Designing a minibinder against a DUF2931 family protein

The target is a DUF2931 family protein from Niabella.

Target sequence: MSKIYFLIALGIIILPGCKKDKPEPDRCKNCRIAYKPNVYLYPLKETDLQVELSFPLGGSVIASIPAYHTGWKVRVAPSGKIDGQYDYLFYESQQPDNWQKNAGHVVSRDSLQQFFETDMAACQFKPKEISDFINYWIPRLKEAPYYAVYPQEKSIIDKLIRLHFSEQPDAVLRLFYLVKALDRPIKLSPYNKRETVLRHGFHVAEWGVILEP

Starting binder sequence: SLEEVLDYIKKLIVASEPLQAAMAEAGGKPSEEDKRQIYFILDHMEDLARRLAKAIEDYIREEAENQ

Predicted starting complex, target first:
Amino acid sequence: MSKIYFLIALGIIILPGCKKDKPEPDRCKNCRIAYKPNVYLYPLKETDLQVELSFPLGGSVIASIPAYHTGWKVRVAPSGKIDGQYDYLFYESQQPDNWQKNAGHVVSRDSLQQFFETDMAACQFKPKEISDFINYWIPRLKEAPYYAVYPQEKSIIDKLIRLHFSEQPDAVLRLFYLVKALDRPIKLSPYNKRETVLRHGFHVAEWGVILEP
Amino acid sequence: SLEEVLDYIKKLIVASEPLQAAMAEAGGKPSEEDKRQIYFILDHMEDLARRLAKAIEDYIREEAENQ
Repeated sequence: MSKIYFLIALGIIILPGCKKDKPEPDRCKNCRIAYKPNVYLYPLKETDLQVELSFPLGGSVIASIPAYHTGWKVRVAPSGKIDGQYDYLFYESQQPDNWQKNAGHVVSRDSLQQFFETDMAACQFKPKEISDFINYWIPRLKEAPYYAVYPQEKSIIDKLIRLHFSEQPDAVLRLFYLVKALDRPIKLSPYNKRETVLRHGFHVAEWGVILEP
Repeated sequence: SLEEVLDYIKKLIVASEPLQAAMAEAGGKPSEEDKRQIYFILDHMEDLARRLAKAIEDYIREEAENQ
């Protein structure tokens, strides 16, 4: 039996309690964490690509896979495979709380999966990209009977977390959700603004979540 | 399916590489940044393990239904 399988199994079994001890970022009291953004990259040909994040209002990358260091330098296939191993770039960041909370939707716990699947498909996310979101987030959004969901599209995200590429994509799709747990439904103005993104050529897609306390 | 099970196992093996690197960088007295990185990788691996467990359950159920 491979030593690698043993180490993985031991790490998974031994450390489930370490989630309760997750270190809090200390540097910004009015910041929010962008949890687990996935960045999908689809060049037209296999290429070496530099991908960088900047924070126009302040902030930083606080975790990453593969390791971000001072920026990602990766080789990406047209399939989206990164360095022959990863399906996406994956990070967490903190930045000031300048997310939009003016328009959104109140969604019951039981309707969350259908809501995200429908909304992300309407925004032109691929089935695999949606499946990754659902598999990670739905199990983590089960404690409350309702959630307020405030979409954040590229024009808002770019003001807080900006992506830079060594080769300019033909299209960049960005959609985050700011999500707040609710004990009961509230009144929200519905979110109707949608930015048009036609995914073609070298295209990039990103999704992520901000949890509102 | 068995293919889905094997795919999640492969993804867990891939995730072990950044975990080993993060642990090596941290050493015996990790900084808060080191802890955030290790926790982030472990959370990712826990998510993969949950998906693997579900894929195994579905595979076993499908095999039982085919009897």

All structures and outcomes described here are computed predictions, not measurements.

Q: The starting binder is the first reference, the design to beat. What happens when its second helix receives Glu32Lys and Ile41Thr?

A: The modelled interface improves. Binder Glu32 only grazes target Pro23, and Lys32 has no regular partner, while the smaller Thr41 rests against target Ile65 as isoleucine did. The binder shifts, bringing its Gln37 against target Ala63 but losing the salt bridge from its Asp47 to target Arg140. These contacts do not clearly explain the gain. Both substitutions carry forward.

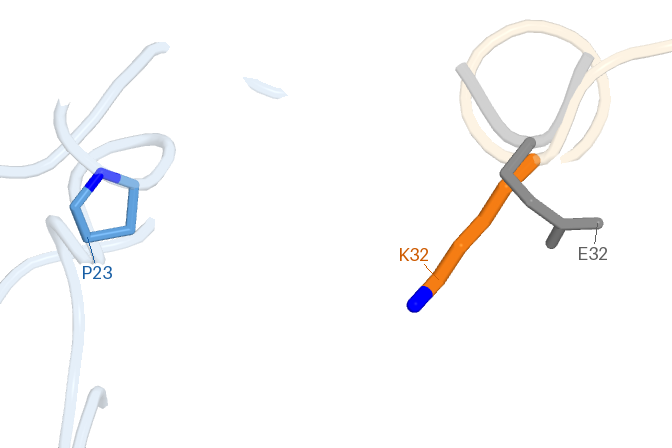
Glu32Lys near target Pro23, with the old side chain gray, the new one orange and the target blue. These views use one predicted model apiece and draw its polar contacts as dashes; only those that persist from model to model count as bonds in the text.

Q: What comes of Pro18Asp in the first helix and Glu33Leu in the second?

A: The pair is predicted to boost binding. Proline hardly reaches target Tyr86, whereas Asp18 lies against it and forms a hydrogen bond, which a proline side chain cannot do. Removing proline may also relax the helix. Binder Leu33 merely brushes target Ile12, so Asp18 is the likelier contributor, although neither is tested alone. Both join the reference.

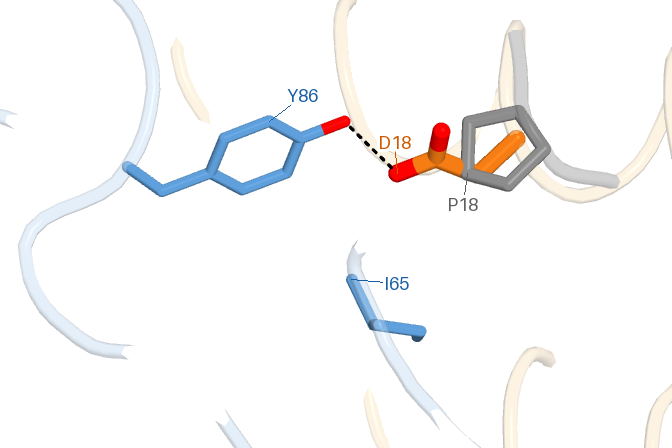
Pro18Asp with target Ile65 and Tyr86, the old binder overlaid on the new pose.

Q: How does the binder respond to Ser31Lys in its loop and Phe40Asn in its second helix?

A: The modelled interface deteriorates sharply. Binder Phe40 covers a patch of target strands comprising Ala63, Ser64, Ile65, Phe90, Tyr91 and Glu92. Asparagine hydrogen-bonds to target Lys22 and Glu92 but lets go of Ser64, Ile65 and Tyr91, and binder His44 leaves target Phe90. Position 31 has no lasting contact either way, so lost packing is the probable cause. The reference stands.

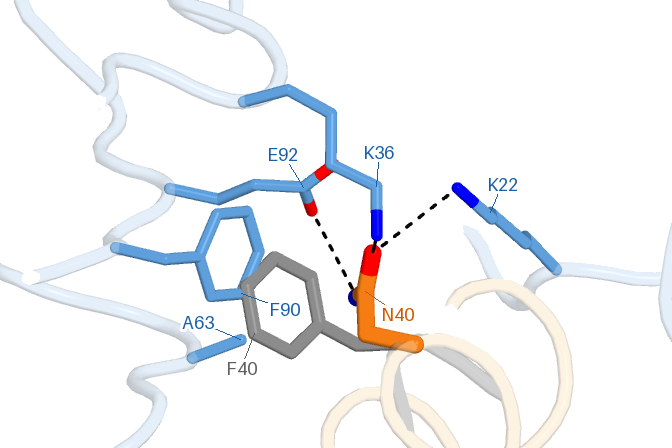
Phe40Asn with target Lys22, Lys36, Ala63, Phe90 and Glu92, the old binder overlaid on the new pose.

Q: What about Ser31Ala and Phe40Tyr at the same positions?

A: This variant underperforms in silico by a wide margin and is dropped. Tyrosine keeps the ring and hydrogen-bonds to target Glu92, yet it too loses target Ser64, Ile65 and Tyr91. Binder Arg36 gives up its salt bridge to that same glutamate, and binder Ala31 finds no partner. Satisfying the new hydroxyl may pull the ring out of place.

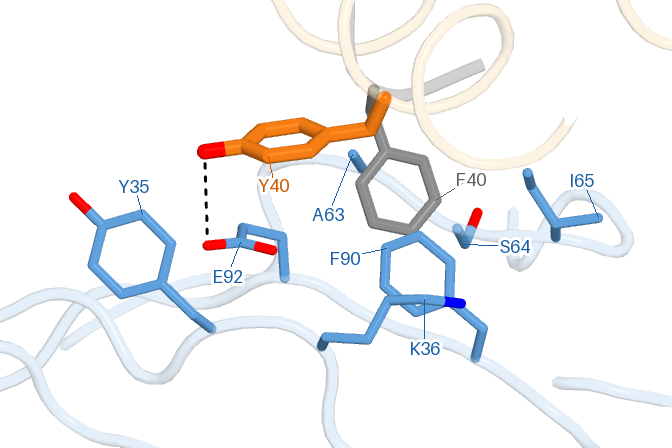
Phe40Tyr among target residues including Ala63, Ile65, Phe90 and Glu92.

Q: What do Lys10Thr in the first helix and Tyr39Ile in the second do?

A: Predicted binding is about the same. Neither position holds a stable target contact before or after, which may explain the tolerance. The salt bridge from binder Arg36 to target Glu92 disappears without evident cost. The reference is kept.

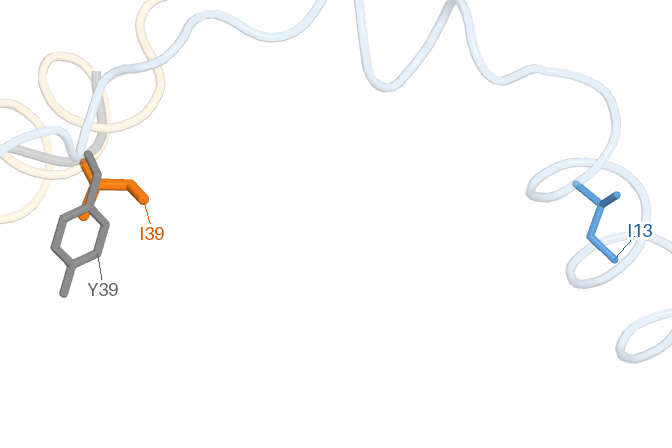
Tyr39Ile with target Ile13.

Q: How do Glu25Tyr in the first helix and Lys35Ile in the second fare?

A: They draw level with the reference in silico and are not adopted. Binder Tyr25 meets target Lys22 through packing and a backbone hydrogen bond, while position 35 loses a faint contact with target Ile12. As the binder moves, its Asp34 forms a salt bridge with target Lys22, but the added contacts bring no predicted advantage.

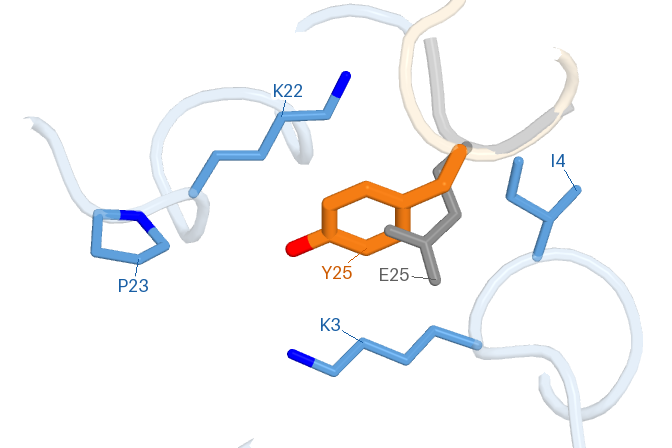
Glu25Tyr with target Lys3, Ile4, Lys22 and Pro23, the old binder overlaid on the new pose.

Q: And if those substitutions are Glu25Leu and Lys35Met?

A: The modelled interface again holds steady, so the reference stays. Binder Leu25 also makes a backbone hydrogen bond to target Lys22, a bond that needs no particular side chain, and Met35 has no consistent partner. Both positions appear permissive.

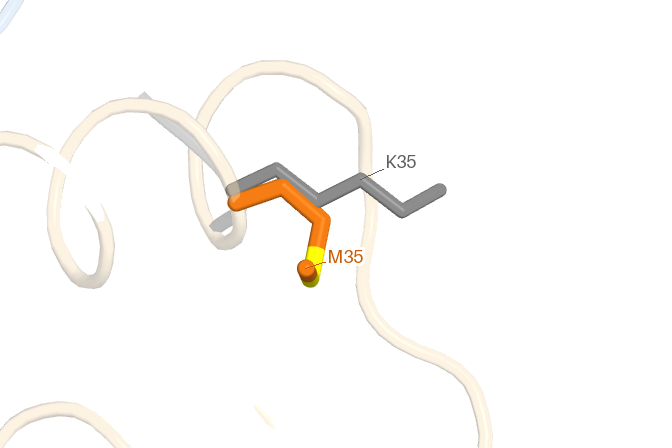
Lys35Met, the old binder overlaid on the new pose, with no target residue near enough to draw.

Q: What follows from Phe40Leu and Leu42Ile, both in the second helix?

A: Predicted binding hardly changes. Leucine keeps to the target's strand patch, including Ser64 and Ile65, and misses only Tyr91. Position 42 loses glancing contacts with target Leu7 and Ile8. A nonaromatic hydrophobe can apparently serve at 40, though new salt bridges, such as binder Asp7 to target Lys81, may compensate. Neither substitution is retained.

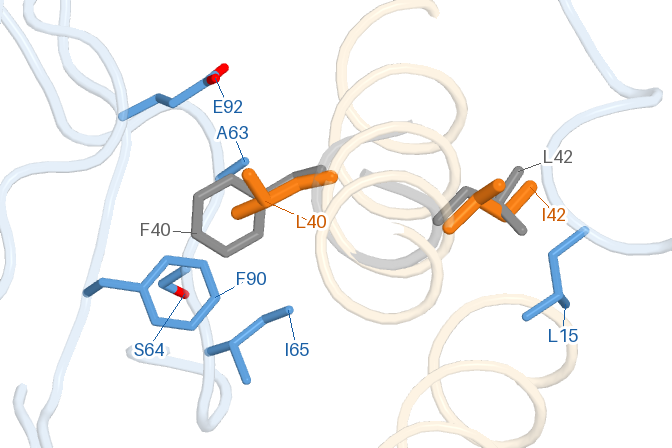
Phe40Leu and Leu42Ile with target residues including Leu15, Ile65 and Phe90, the old binder overlaid on the new pose.

Q: What if Phe40Leu is paired with Asp18Glu in the first helix?

A: This combination is predicted to diminish binding greatly. Binder Leu40 touches the same residues as in the previous variant, and Glu18 still hydrogen-bonds to target Tyr86, so the contacts offer no clear explanation. Since leucine was just tolerated, suspicion falls on the longer glutamate or on the pairing. The reference is unchanged.

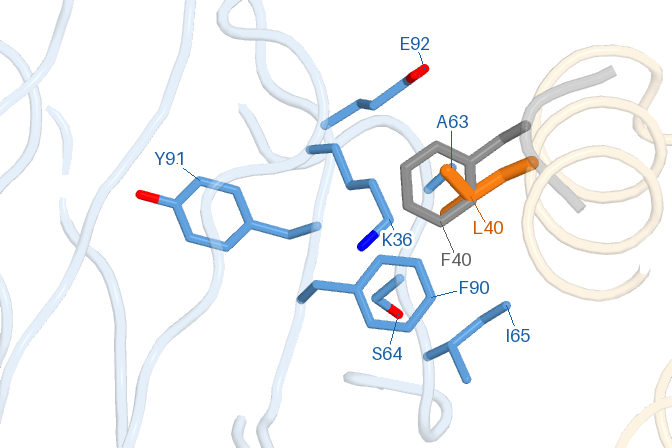
Phe40Leu among target residues including Ala63, Ile65, Phe90 and Glu92.

Q: What is the effect of Val14Ile in the first helix with Ala49Asn in the second?

A: The variant performs much like the reference in silico and is set aside. Isoleucine, a slightly larger branched hydrophobe, sits against target Gln85 and Tyr86 as valine does. Binder position 49 engages nothing consistently in either form.

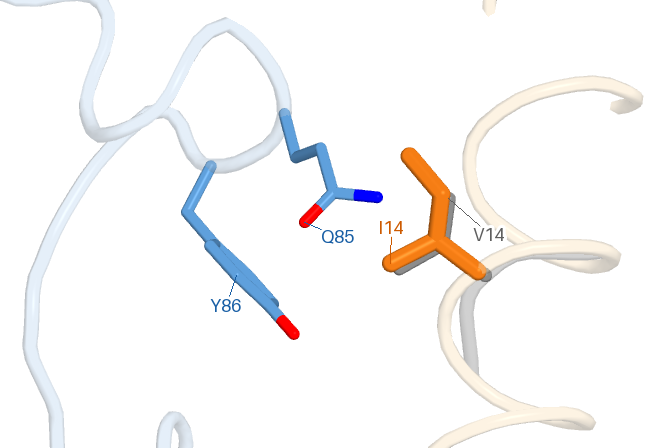
Val14Ile beside target Gln85 and Tyr86.

Q: How does the design fare with Tyr8Phe and Glu17Lys, both in the first helix?

A: It outperforms the reference in silico and replaces it. Neither new side chain holds on to the target, and binder Glu17 was only skimming target Gln85. The binder resettles, with its Leu33 meeting target Ile62 and its Arg51 losing a hydrogen bond to the backbone of target Asp132. The benefit may be indirect, through charge or positioning, and cannot be assigned to either substitution.

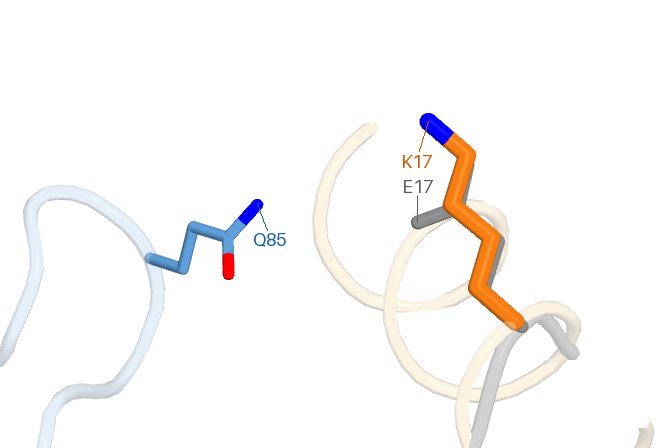
Glu17Lys near target Gln85.

Q: On this reference, what do Phe40Tyr and Thr41Asn do in the second helix?

A: They leave predicted binding essentially level and are not carried forward. This time tyrosine covers the whole strand patch, reaches target Lys36 and hydrogen-bonds to the backbone of target Tyr91. Binder Asn41 stays against target Ile65. The contrast with the earlier tyrosine variant suggests that how the ring sits matters, and that this depends on the surrounding sequence.

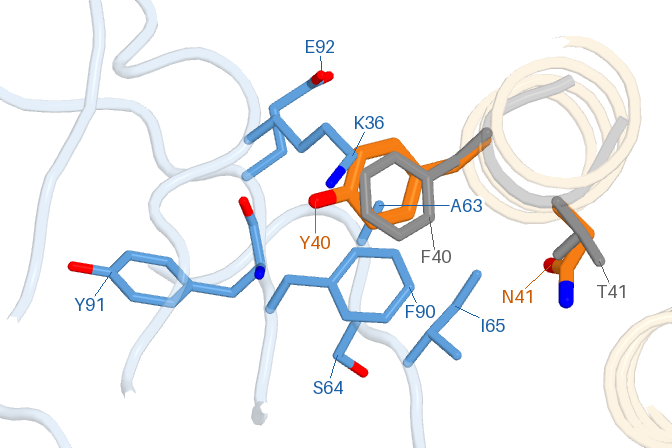
Phe40Tyr and Thr41Asn with target residues including Lys36, Ile65, Phe90 and Tyr91.

Q: What results from Asp18Ile in the first helix and Arg36Lys in the second?

A: The modelled interface deteriorates severely, and the reference stays. Binder Ile18, whose side chain cannot hydrogen-bond, leaves target Tyr86 for Ile65. Binder Lys36 remains against target Ile62 but lacks arginine's salt bridge to target Glu92. That bridge has vanished harmlessly before, which points toward position 18 without proving it.

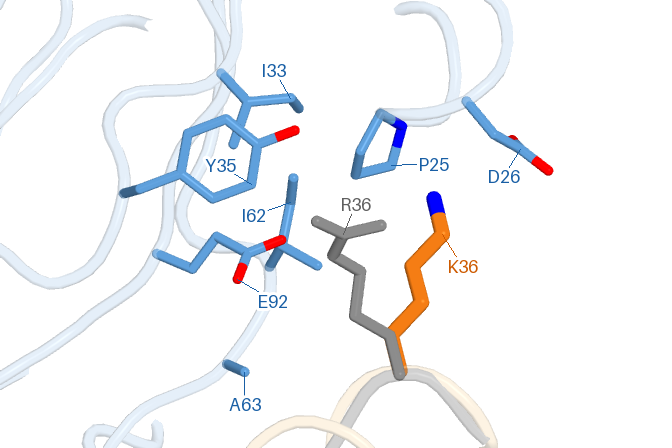
Arg36Lys with target residues including Tyr35, Ile62 and Glu92.

Q: Where does Asp18Gly lead when combined with Gln37Asn in the second helix?

A: It leads to a variant that badly underperforms in silico and is discarded. Glycine has no side chain to offer target Tyr86 and may loosen the helix. Binder Asn37 preserves glutamine's contact with target Ala63 and its hydrogen bond to the backbone of target Ser64, so the visible loss is at position 18.

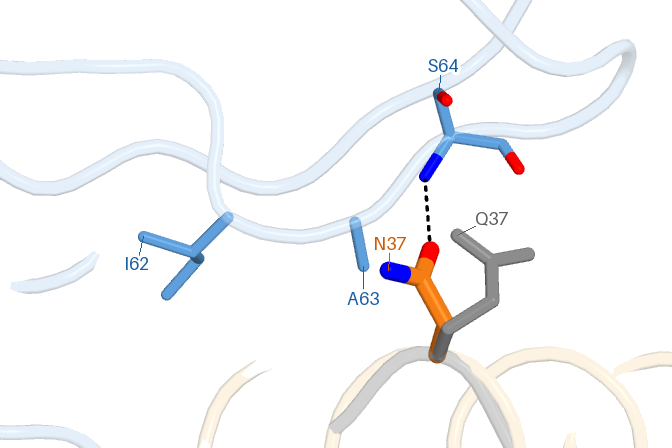
Gln37Asn with target Ile62, Ala63 and Ser64, the old binder overlaid on the new pose.

Q: What about Gln37Asn with Asp47Pro, farther along the second helix?

A: Together they are predicted to diminish binding steeply, and neither is kept. Binder Asn37 again retains its partners and Pro47 still touches target Tyr136, but binder Arg51 loses its packing against target Asp132. Proline probably distorts the helix. However, both variants containing Asn37 fare poorly, so the shorter amide may share the blame.

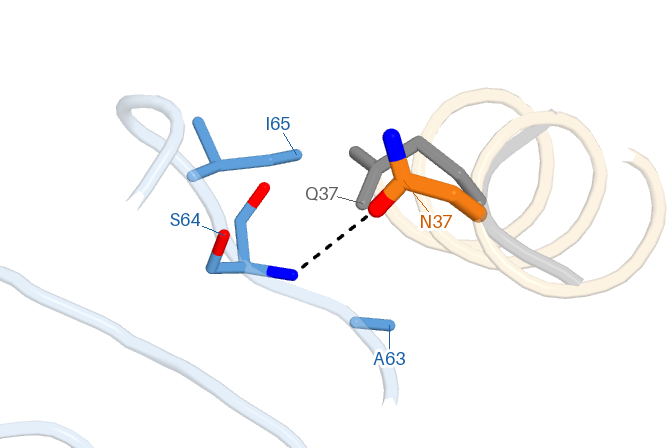
Gln37Asn with target Ala63, Ser64 and Ile65.

The best design overall carries Tyr8Phe, Glu17Lys, Pro18Asp, Glu32Lys, Glu33Leu and Ile41Thr. It far outperforms the starting binder in silico, and its interface is confidently predicted.

Final binder sequence: SLEEVLDFIKKLIVASKDLQAAMAEAGGKPSKLDKRQIYFTLDHMEDLARRLAKAIEDYIREEAENQ

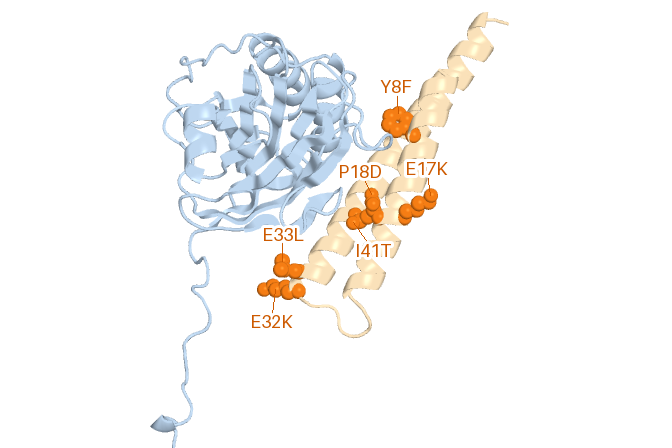
The final complex, with the target pale blue, the binder pale orange and side chains that differ from the start as orange spheres.

The predictions favor a hydrophobic side chain at binder position 40, seated across the target strands around Ile65 and Phe90. Phenylalanine is the dependable choice, while leucine and tyrosine match it only in some combinations. Around it, binder Thr41 and His44 meet target Ile65, binder Gln37 bonds to the backbone of target Ser64, and binder Leu33 and Arg36 lie against target Ile62. Binder Asp43 and Arg51 add salt bridges to target Arg140 and Asp132 respectively, though no variant tests them.

On the first helix, the predictions favor aspartate at 18, hydrogen-bonded to target Tyr86, and a branched hydrophobe at 14. Binder positions 10, 25, 35, 39 and 49 appear tolerant. Because substitutions come in pairs, the cautions are inferences: avoid replacing Asp18, shortening Gln37, placing proline within the second helix, or trading the packing at position 40 for polar contacts.